Researcher: The site's most distinctive residue is a serine, of the kind that carries the phosphopantetheine arm in carrier proteins. The target is a phosphopantetheine attachment site from Flavobacteriaceae, and the binder is an 80-residue minibinder.

Target: MKSEELSVKSHKLWSDVLSNEKINREEDFFDQGGTSLSLIELISKTKEHFSVSLKASDFEEGLSLEIYEGLILKSMNKEPQKVV

Starting binder: SRILKELDKYIDKAIKVINNWLDGKDVSIKELEKLISQIERLLAAVKAAGDKSPEIIKKVKHLKILLFALKGILEIKKAQ

Here is the predicted structure of the unmutated complex.
Amino acid sequence: MKSEELSVKSHKLWSDVLSNEKINREEDFFDQGGTSLSLIELISKTKEHFSVSLKASDFEEGLSLEIYEGLILKSMNKEPQKVV
Amino acid sequence: SRILKELDKYIDKAIKVINNWLDGKDVSIKELEKLISQIERLLAAVKAAGDKSPEIIKKVKHLKILLFALKGILEIKKAQ
């Protein structure tokens, strides 16, 4: 998945979860309207849309859209190598 | 330091509970309530101590996110 495609999909997902079309990429999820339940929804939809299972340790560096995209990219690059 | 040790202890406990729930395992409402209360008390004590070291700030940020996750899990379980 290309970086621009990931950015578009991630922005859409965060906008849906936060019910807000204006997402600041560097602002924390909880400073942009995130709640305890919307965090759980974000985790669920991340598995649904990206096949990435976020774990509690993934939030060590915080939770902004930019950090989130880094987590998705890291997980996609760590997918079991598709050996031919 | 004692503050870092306490932060690490509760981060580890929270990670285990959250990951268990995310993996489909049952998680006790009573244990969730106890852990949430313990984490809230720790965060208040760390705030009152006023230590601004980067390592403490980072661990506090992480633990606050985990606290949100624990509260979300608790809300879901109480609604069942």

Modeller: That serine is the target's Ser36, and the binder meets the surface around it with helices 1 and 3. Every structure and every effect on binding here is computed, not measured. Each step alters the running best, initially the starting binder.

Researcher: The first step pairs Asp23Tyr with Ile73Lys. In helix 1, Asp23 forms a salt bridge with the target's Lys55; in helix 3, Ile73 grazes the target's Ile40. Do these substitutions hurt binding?

Modeller: Yes, predicted binding falls sharply, and no reliable pose emerges. Losing a charge pair or putting a charge near a hydrophobic residue could each be responsible.

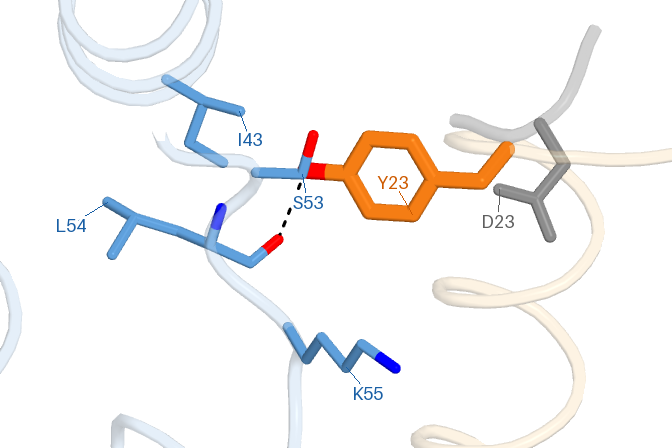
Asp23Tyr near the target's Leu54 and Lys55, with the old side chain gray, the new one orange and target residues blue. In every panel, a dashed line is a polar contact in that particular model; only those that persist from model to model count as bonds in the text.

Researcher: Next come Arg2Tyr and Lys58His. Arg2, in helix 1, has no steady target contact. Lys58, in helix 3, lies against the target's Glu60 and forms salt bridges with it and Glu61. Keep or drop?

Modeller: Keep it; predicted binding improves, making this the running best. Tyr2 also lacks a steady contact, while His58 rests on Glu60 without the salt bridges. Exposed charge pairs often contribute little, but the contacts don't explain the gain, and neither substitution can take sole credit.

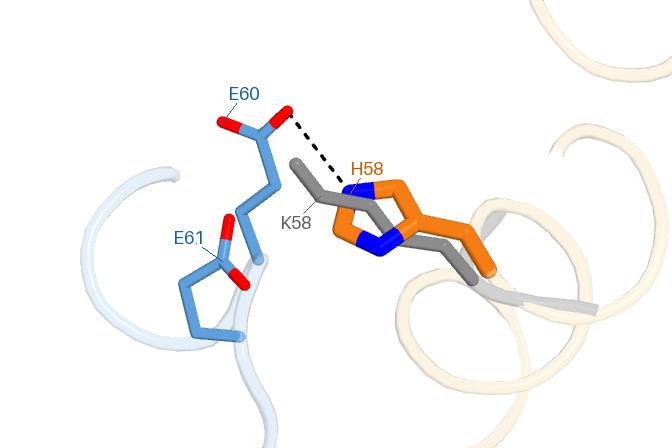
Lys58His beside the target's Glu60 and Glu61.

Researcher: Now Leu22Phe with His62Phe. Leu22, in helix 1, brushes the target's Ile43 and Leu54. His62, in helix 3, hydrogen-bonds to the target's Ala56 backbone and contacts Phe59 and Glu60. Tighter or looser?

Modeller: Neither; it is predicted to bind about as well, so the running best stays. Phe22 reaches the target's Ile40 and Ile43, and Phe62 meets Ser57, Phe59 and Glu60 without the hydrogen bond. The two effects could be small or could cancel.

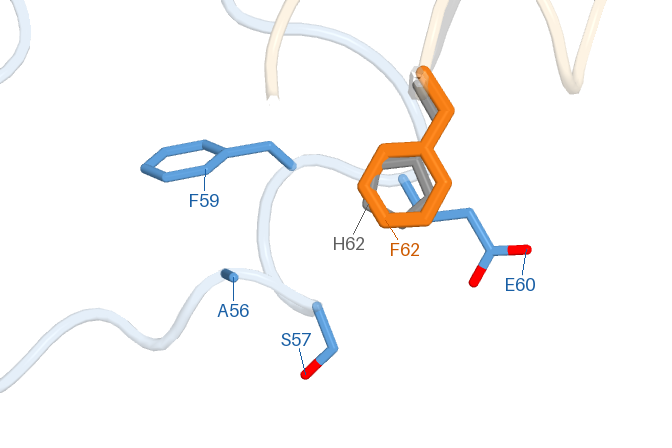
His62Phe among the target's Ala56, Ser57, Phe59 and Glu60.

Researcher: Does His62Phe alone, replacing that same partner of the target's Ala56, Phe59 and Glu60, leave binding intact?

Modeller: Yes, and it improves predicted binding, so it joins the running best. Phe62 sits against Phe59 and Glu60, though the hydrogen bond goes and the binder's Ile15 loses the target's Ser57. A nonpolar ring probably suits Phe59 better. By inference, Phe22 offset this gain in the previous step.

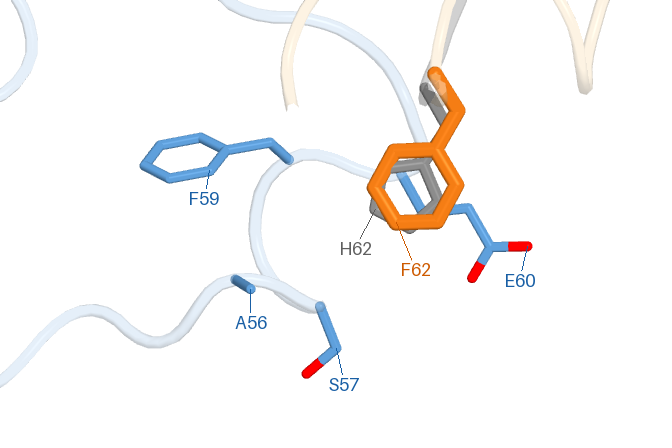
His62Phe with the target's Ala56, Ser57, Phe59 and Glu60.

Researcher: Ala69, in helix 3, only skims the target's Leu39 and Ile40. I need something at least as good as the running best. Does Ala69Ile clear that bar?

Modeller: No, the prediction falls far short. Ile69 engages the target's Leu39 and Phe59, but other binder contacts disappear: Ile65 with Gly62, Glu75 with Leu37, and the Phe68 backbone hydrogen bond to Ser36. The extra bulk probably props the helix away.

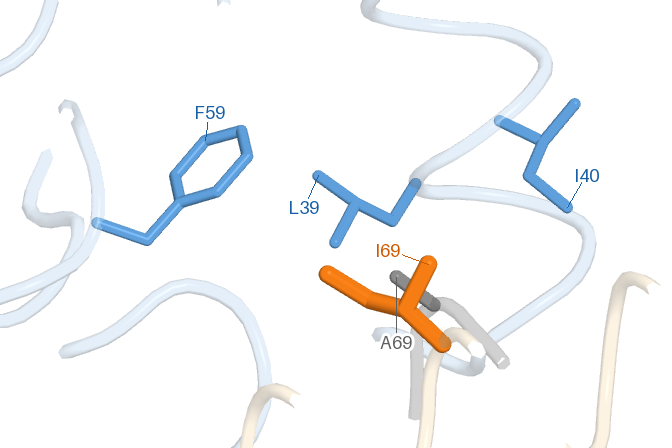
Ala69Ile facing the target's Leu39, Ile40 and Phe59.

Researcher: His58Lys and Phe62His restore two original residues. His58 touches the target's Glu60, and Phe62 touches Phe59 and Glu60. Does reverting hurt?

Modeller: Yes, predicted binding is much weaker. The salt bridges and the hydrogen bond to the target's Ala56 return, and the binder's Ile15 and Lys61 pick up Ser57 and Gly62, respectively. More polar contacts need not make a better interface, and Tyr2 alone cannot sustain the gains.

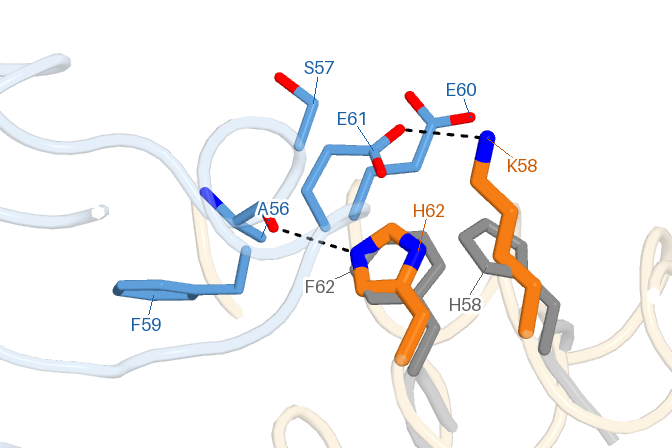
Phe62His and His58Lys near the target's Ala56, Phe59, Glu60 and Glu61.

Researcher: Leu66, in helix 3, rests on the target's Ala56. Would you keep Leu66Ile or drop it?

Modeller: Drop it; predicted binding suffers. Ile66 still touches Ala56, so the contacts don't explain the loss. Isoleucine branches closer to the backbone, which may suit the helix or the fit less well.

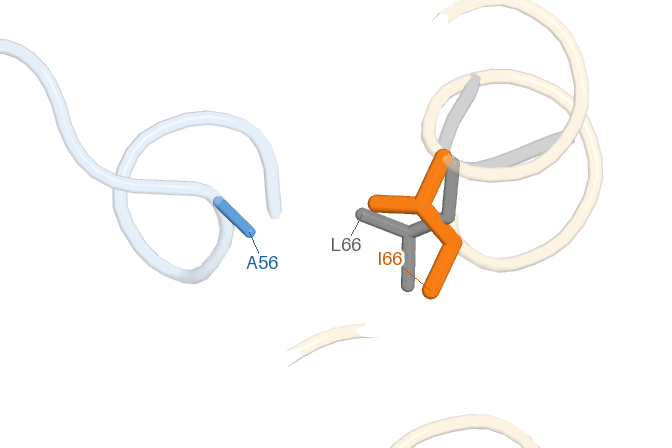
Leu66Ile beside the target's Ala56.

Researcher: Take Asp23Asn with Gly72Ser. Asp23 pairs with the target's Lys55, and Gly72, in helix 3, lightly touches its Ser36, Leu37 and Ile40. Is binding tighter or looser?

Modeller: Far looser, by prediction, with no dependable pose. Asparagine cannot make the salt bridge, and serine adds a side chain where there may be no room. Either could account for it.

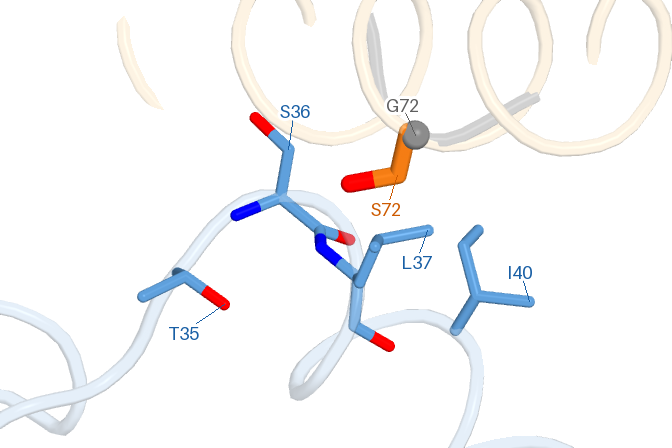
Gly72Ser near the target's Ser36, Leu37 and Ile40, with the variant laid onto the earlier design's pose.

Researcher: Ile65, in helix 3, nestles against the target's Phe30, Phe59 and Gly62. Does Ile65Met leave binding intact?

Modeller: No, it badly impairs predicted binding. Met65 keeps both rings but loses Gly62. The binder's Ile15 and Leu22 gain Ser57 and Ile43, while Leu66 loses Ala56, Glu75 loses Leu37, and the hydrogen bond to Ser36 goes. The longer, flexible chain seems to shift how helix 3 sits.

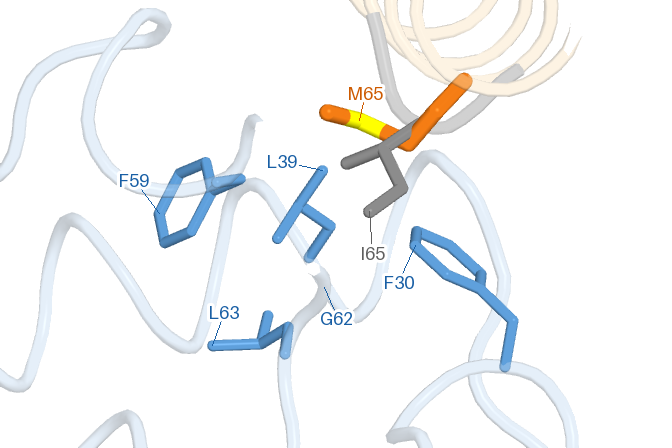
Ile65Met among the target's Phe30, Phe59 and Gly62.

Researcher: His58Tyr comes with Gly72Asn. His58 contacts the target's Glu60, and Gly72 skims its Ser36, Leu37 and Ile40. Does this at least match the running best?

Modeller: No, it is predicted to be far weaker, and the pose changes. Tyr58 hydrogen-bonds to the target's Asp28 and Leu63 backbone and lies against Asp28, Phe59, Glu61 and Gly62. Asn72 just grazes Ser36. Tyrosine's many contacts may reflect a displaced binder, though either substitution could have moved it.

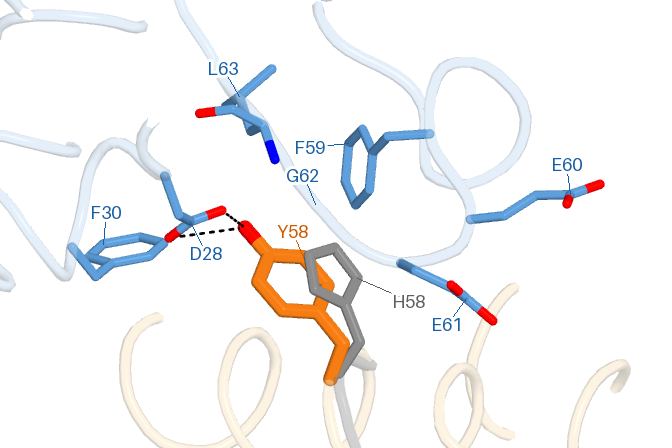
His58Tyr near the target's Asp28, Phe59, Glu61 and Leu63, with the old binder laid onto the new pose.

Researcher: Does Gly72Gln alone, at that same spot by the target's Ser36, Leu37 and Ile40, hurt binding?

Modeller: Yes, severely in the prediction, and no trustworthy pose remains. This isolates position 72: the helices probably pass too closely for a side chain, which would also fit the serine and asparagine variants.

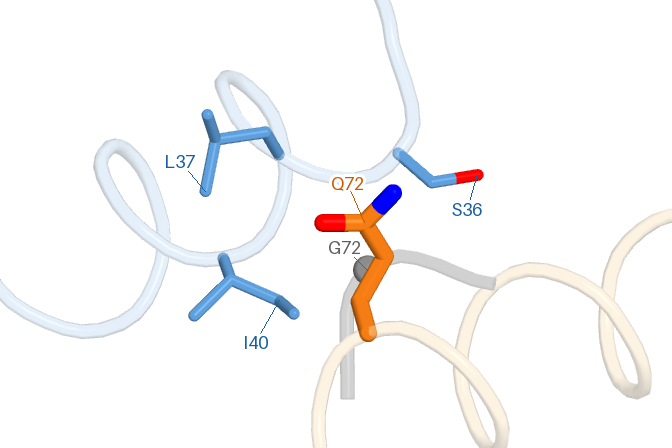
Gly72Gln facing the target's Ser36, Leu37 and Ile40.

Researcher: Consider Ile15Asn with Lys71Asn. Ile15, in helix 1, contacts the target's Ala56; Lys71, in helix 3, brushes its Ser36. Keep or drop?

Modeller: Either way; predicted binding hardly shifts, and the running best stands. Asn15 retains Ala56 and hydrogen-bonds to the target's Ser57 backbone, Asn71 still brushes Ser36, and the binder's Phe62 gains Ala56. Both positions seem able to take a small polar residue.

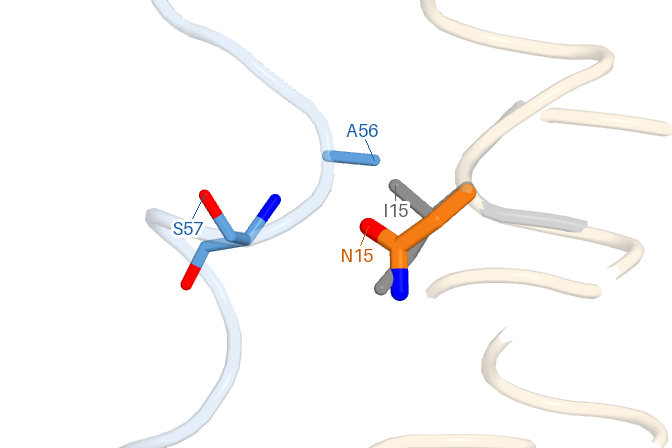
Ile15Asn beside the target's Ala56 and Ser57.

Researcher: What about Ile15His with Gly72His, replacing the contact with the target's Ala56 and the light touch on its Ser36, Leu37 and Ile40? Tighter or looser?

Modeller: Much looser is the prediction, without a credible pose. Crowding at position 72 could be enough, so this says little about His15.

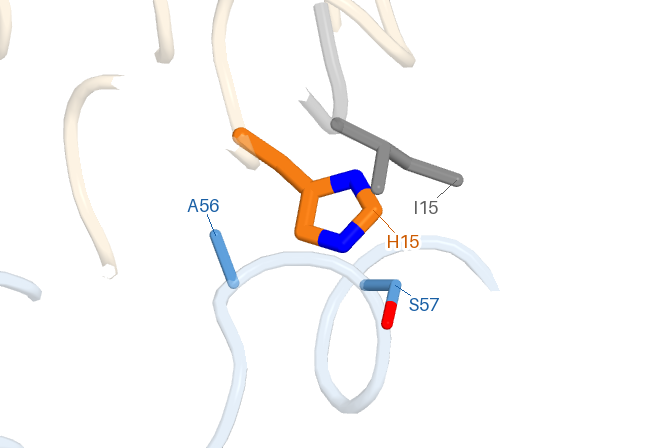
Ile15His near the target's Ala56 and Ser57.

Researcher: Next are Asn19Val and Phe68Trp. Asn19, in helix 1, contacts the target's Lys55 and hydrogen-bonds to its Ala56 backbone. Phe68, in helix 3, covers the target's Phe30 and Ser36, with a backbone hydrogen bond to the serine. Is binding left intact?

Modeller: No, predicted binding drops steeply, and the pose is unresolved. Valine's side chain cannot hydrogen-bond, and tryptophan may be too large for the space, but the effects cannot be separated.

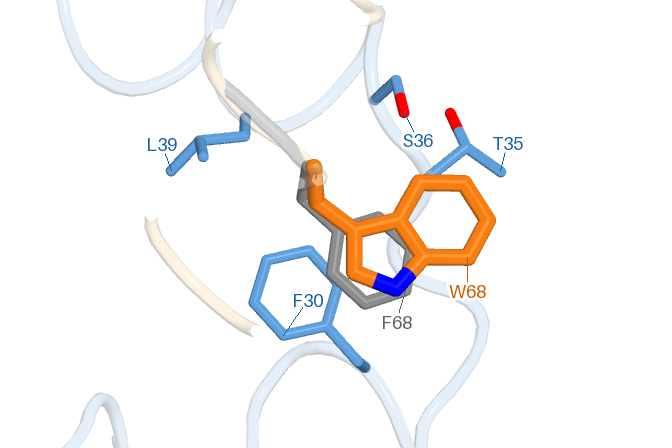
Phe68Trp near the target's Phe30 and Ser36, with the variant laid onto the earlier design's pose.

Researcher: Ile18Val is paired with Ile65Met. Ile18, in helix 1, touches the target's Ala56, and Ile65 its Phe30, Phe59 and Gly62. Does this reach the bar?

Modeller: No, the prediction is far below it. Val18 keeps Ala56, while Met65 again holds the rings and loses Gly62. The binder's Leu66 and Glu75 lose their contacts, and Ile15 and Leu22 gain theirs, much as with Met65 alone. Methionine is therefore the likely cause.

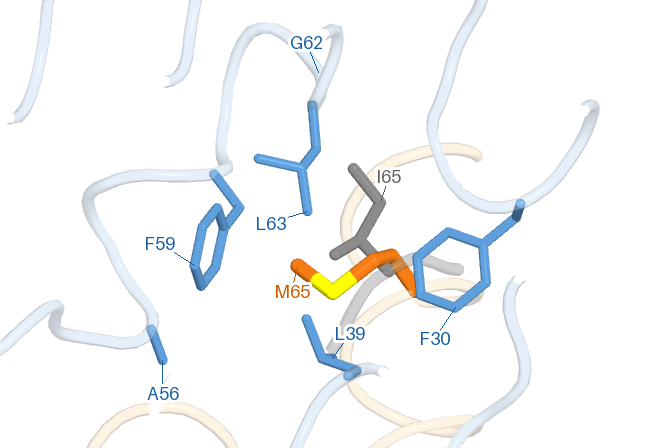
Ile65Met with the target's Phe30, Ala56, Phe59 and Gly62.

Researcher: Leu22 skims the target's Ile43, Leu54 and Lys55, and Phe68 covers its Phe30 and Ser36. Do Leu22Trp and Phe68Leu together hurt?

Modeller: Yes, predicted binding suffers greatly. Trp22 reaches the target's Ile43 and Ser44, and the binder's Ile15 regains Ser57. Leu68 keeps Phe30 and the backbone hydrogen bond but no longer packs against Ser36. Excess bulk at 22 or lost coverage at 68 could explain it.

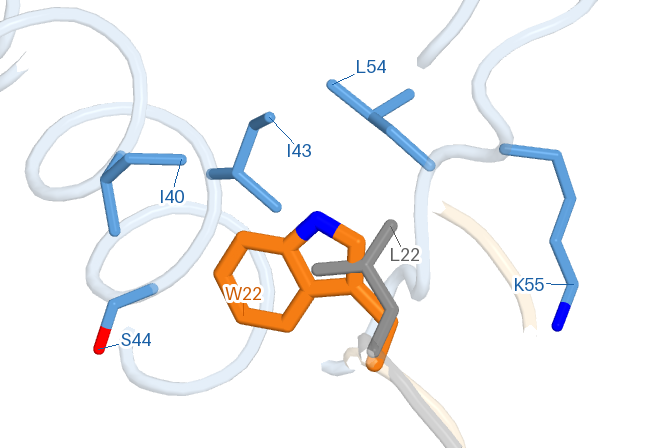
Leu22Trp near the target's Ile43, Ser44, Leu54 and Lys55.

Researcher: Leu66Glu comes with Lys71Leu. Leu66 rests on the target's Ala56, and Lys71 grazes its Ser36. Keep or drop?

Modeller: Drop it; predicted binding is far weaker. Glu66 scarcely reaches Ala56, and Leu71 only brushes Ser36. The binder's Phe62 gains Ala56, but Ile15 loses it, and Phe68 loses its hydrogen bond. A charge probably suits this nonpolar spot poorly, though Leu71 may contribute.

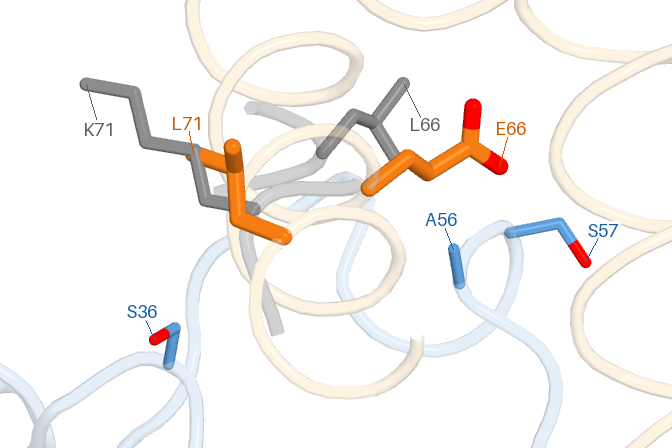
Leu66Glu and Lys71Leu near the target's Ser36, Ala56 and Ser57.

Researcher: Which design is best overall?

Modeller: The one carrying Arg2Tyr, Lys58His and His62Phe. It is predicted to bind far better than the start, with a confidently modelled interface.

Final binder: SYILKELDKYIDKAIKVINNWLDGKDVSIKELEKLISQIERLLAAVKAAGDKSPEIIHKVKFLKILLFALKGILEIKKAQ

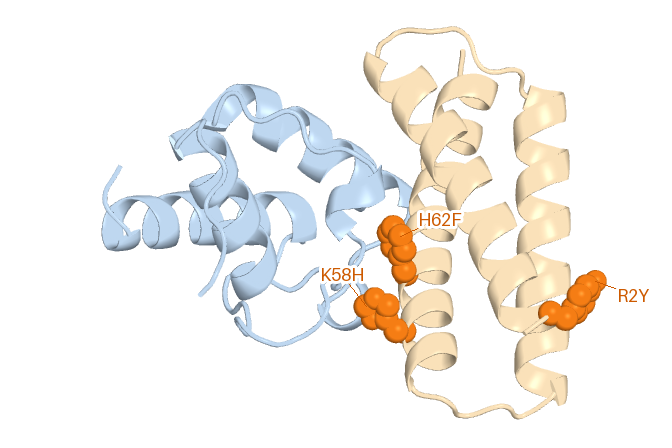
The final complex, with the target pale blue, the binder pale orange and side chains that differ from the start as orange spheres.

Researcher: So what does this target want from a binder?

Modeller: The predictions favor a close, largely hydrophobic fit along binder helix 3. That means phenylalanine at 62 against the target's Phe59, isoleucine at 65 against Phe30 and Phe59, and leucine at 66 on Ala56. They favor alanine at 69 and glycine at 72, apparently letting the helix lie close, with Glu75 and Ile76 reaching the target's Leu37 and Ile76 also meeting Ile40. Histidine at 58 serves beside the target's Glu60 without a salt bridge.

The binder's Phe68 covers the target's Phe30 and Ser36. From helix 1, Ile18 touches Ala56, Trp21 touches Ile40, Asn19 hydrogen-bonds to the Ala56 backbone, and Asp23 pairs with Lys55. These are sensible to retain, though none was changed alone. Binder positions 15 and 71 appear more forgiving.

The predictions argue against added bulk at 69 or 72, methionine at 65, isoleucine or probably a charge at 66, and extra contacts gained at the cost of seating helix 3.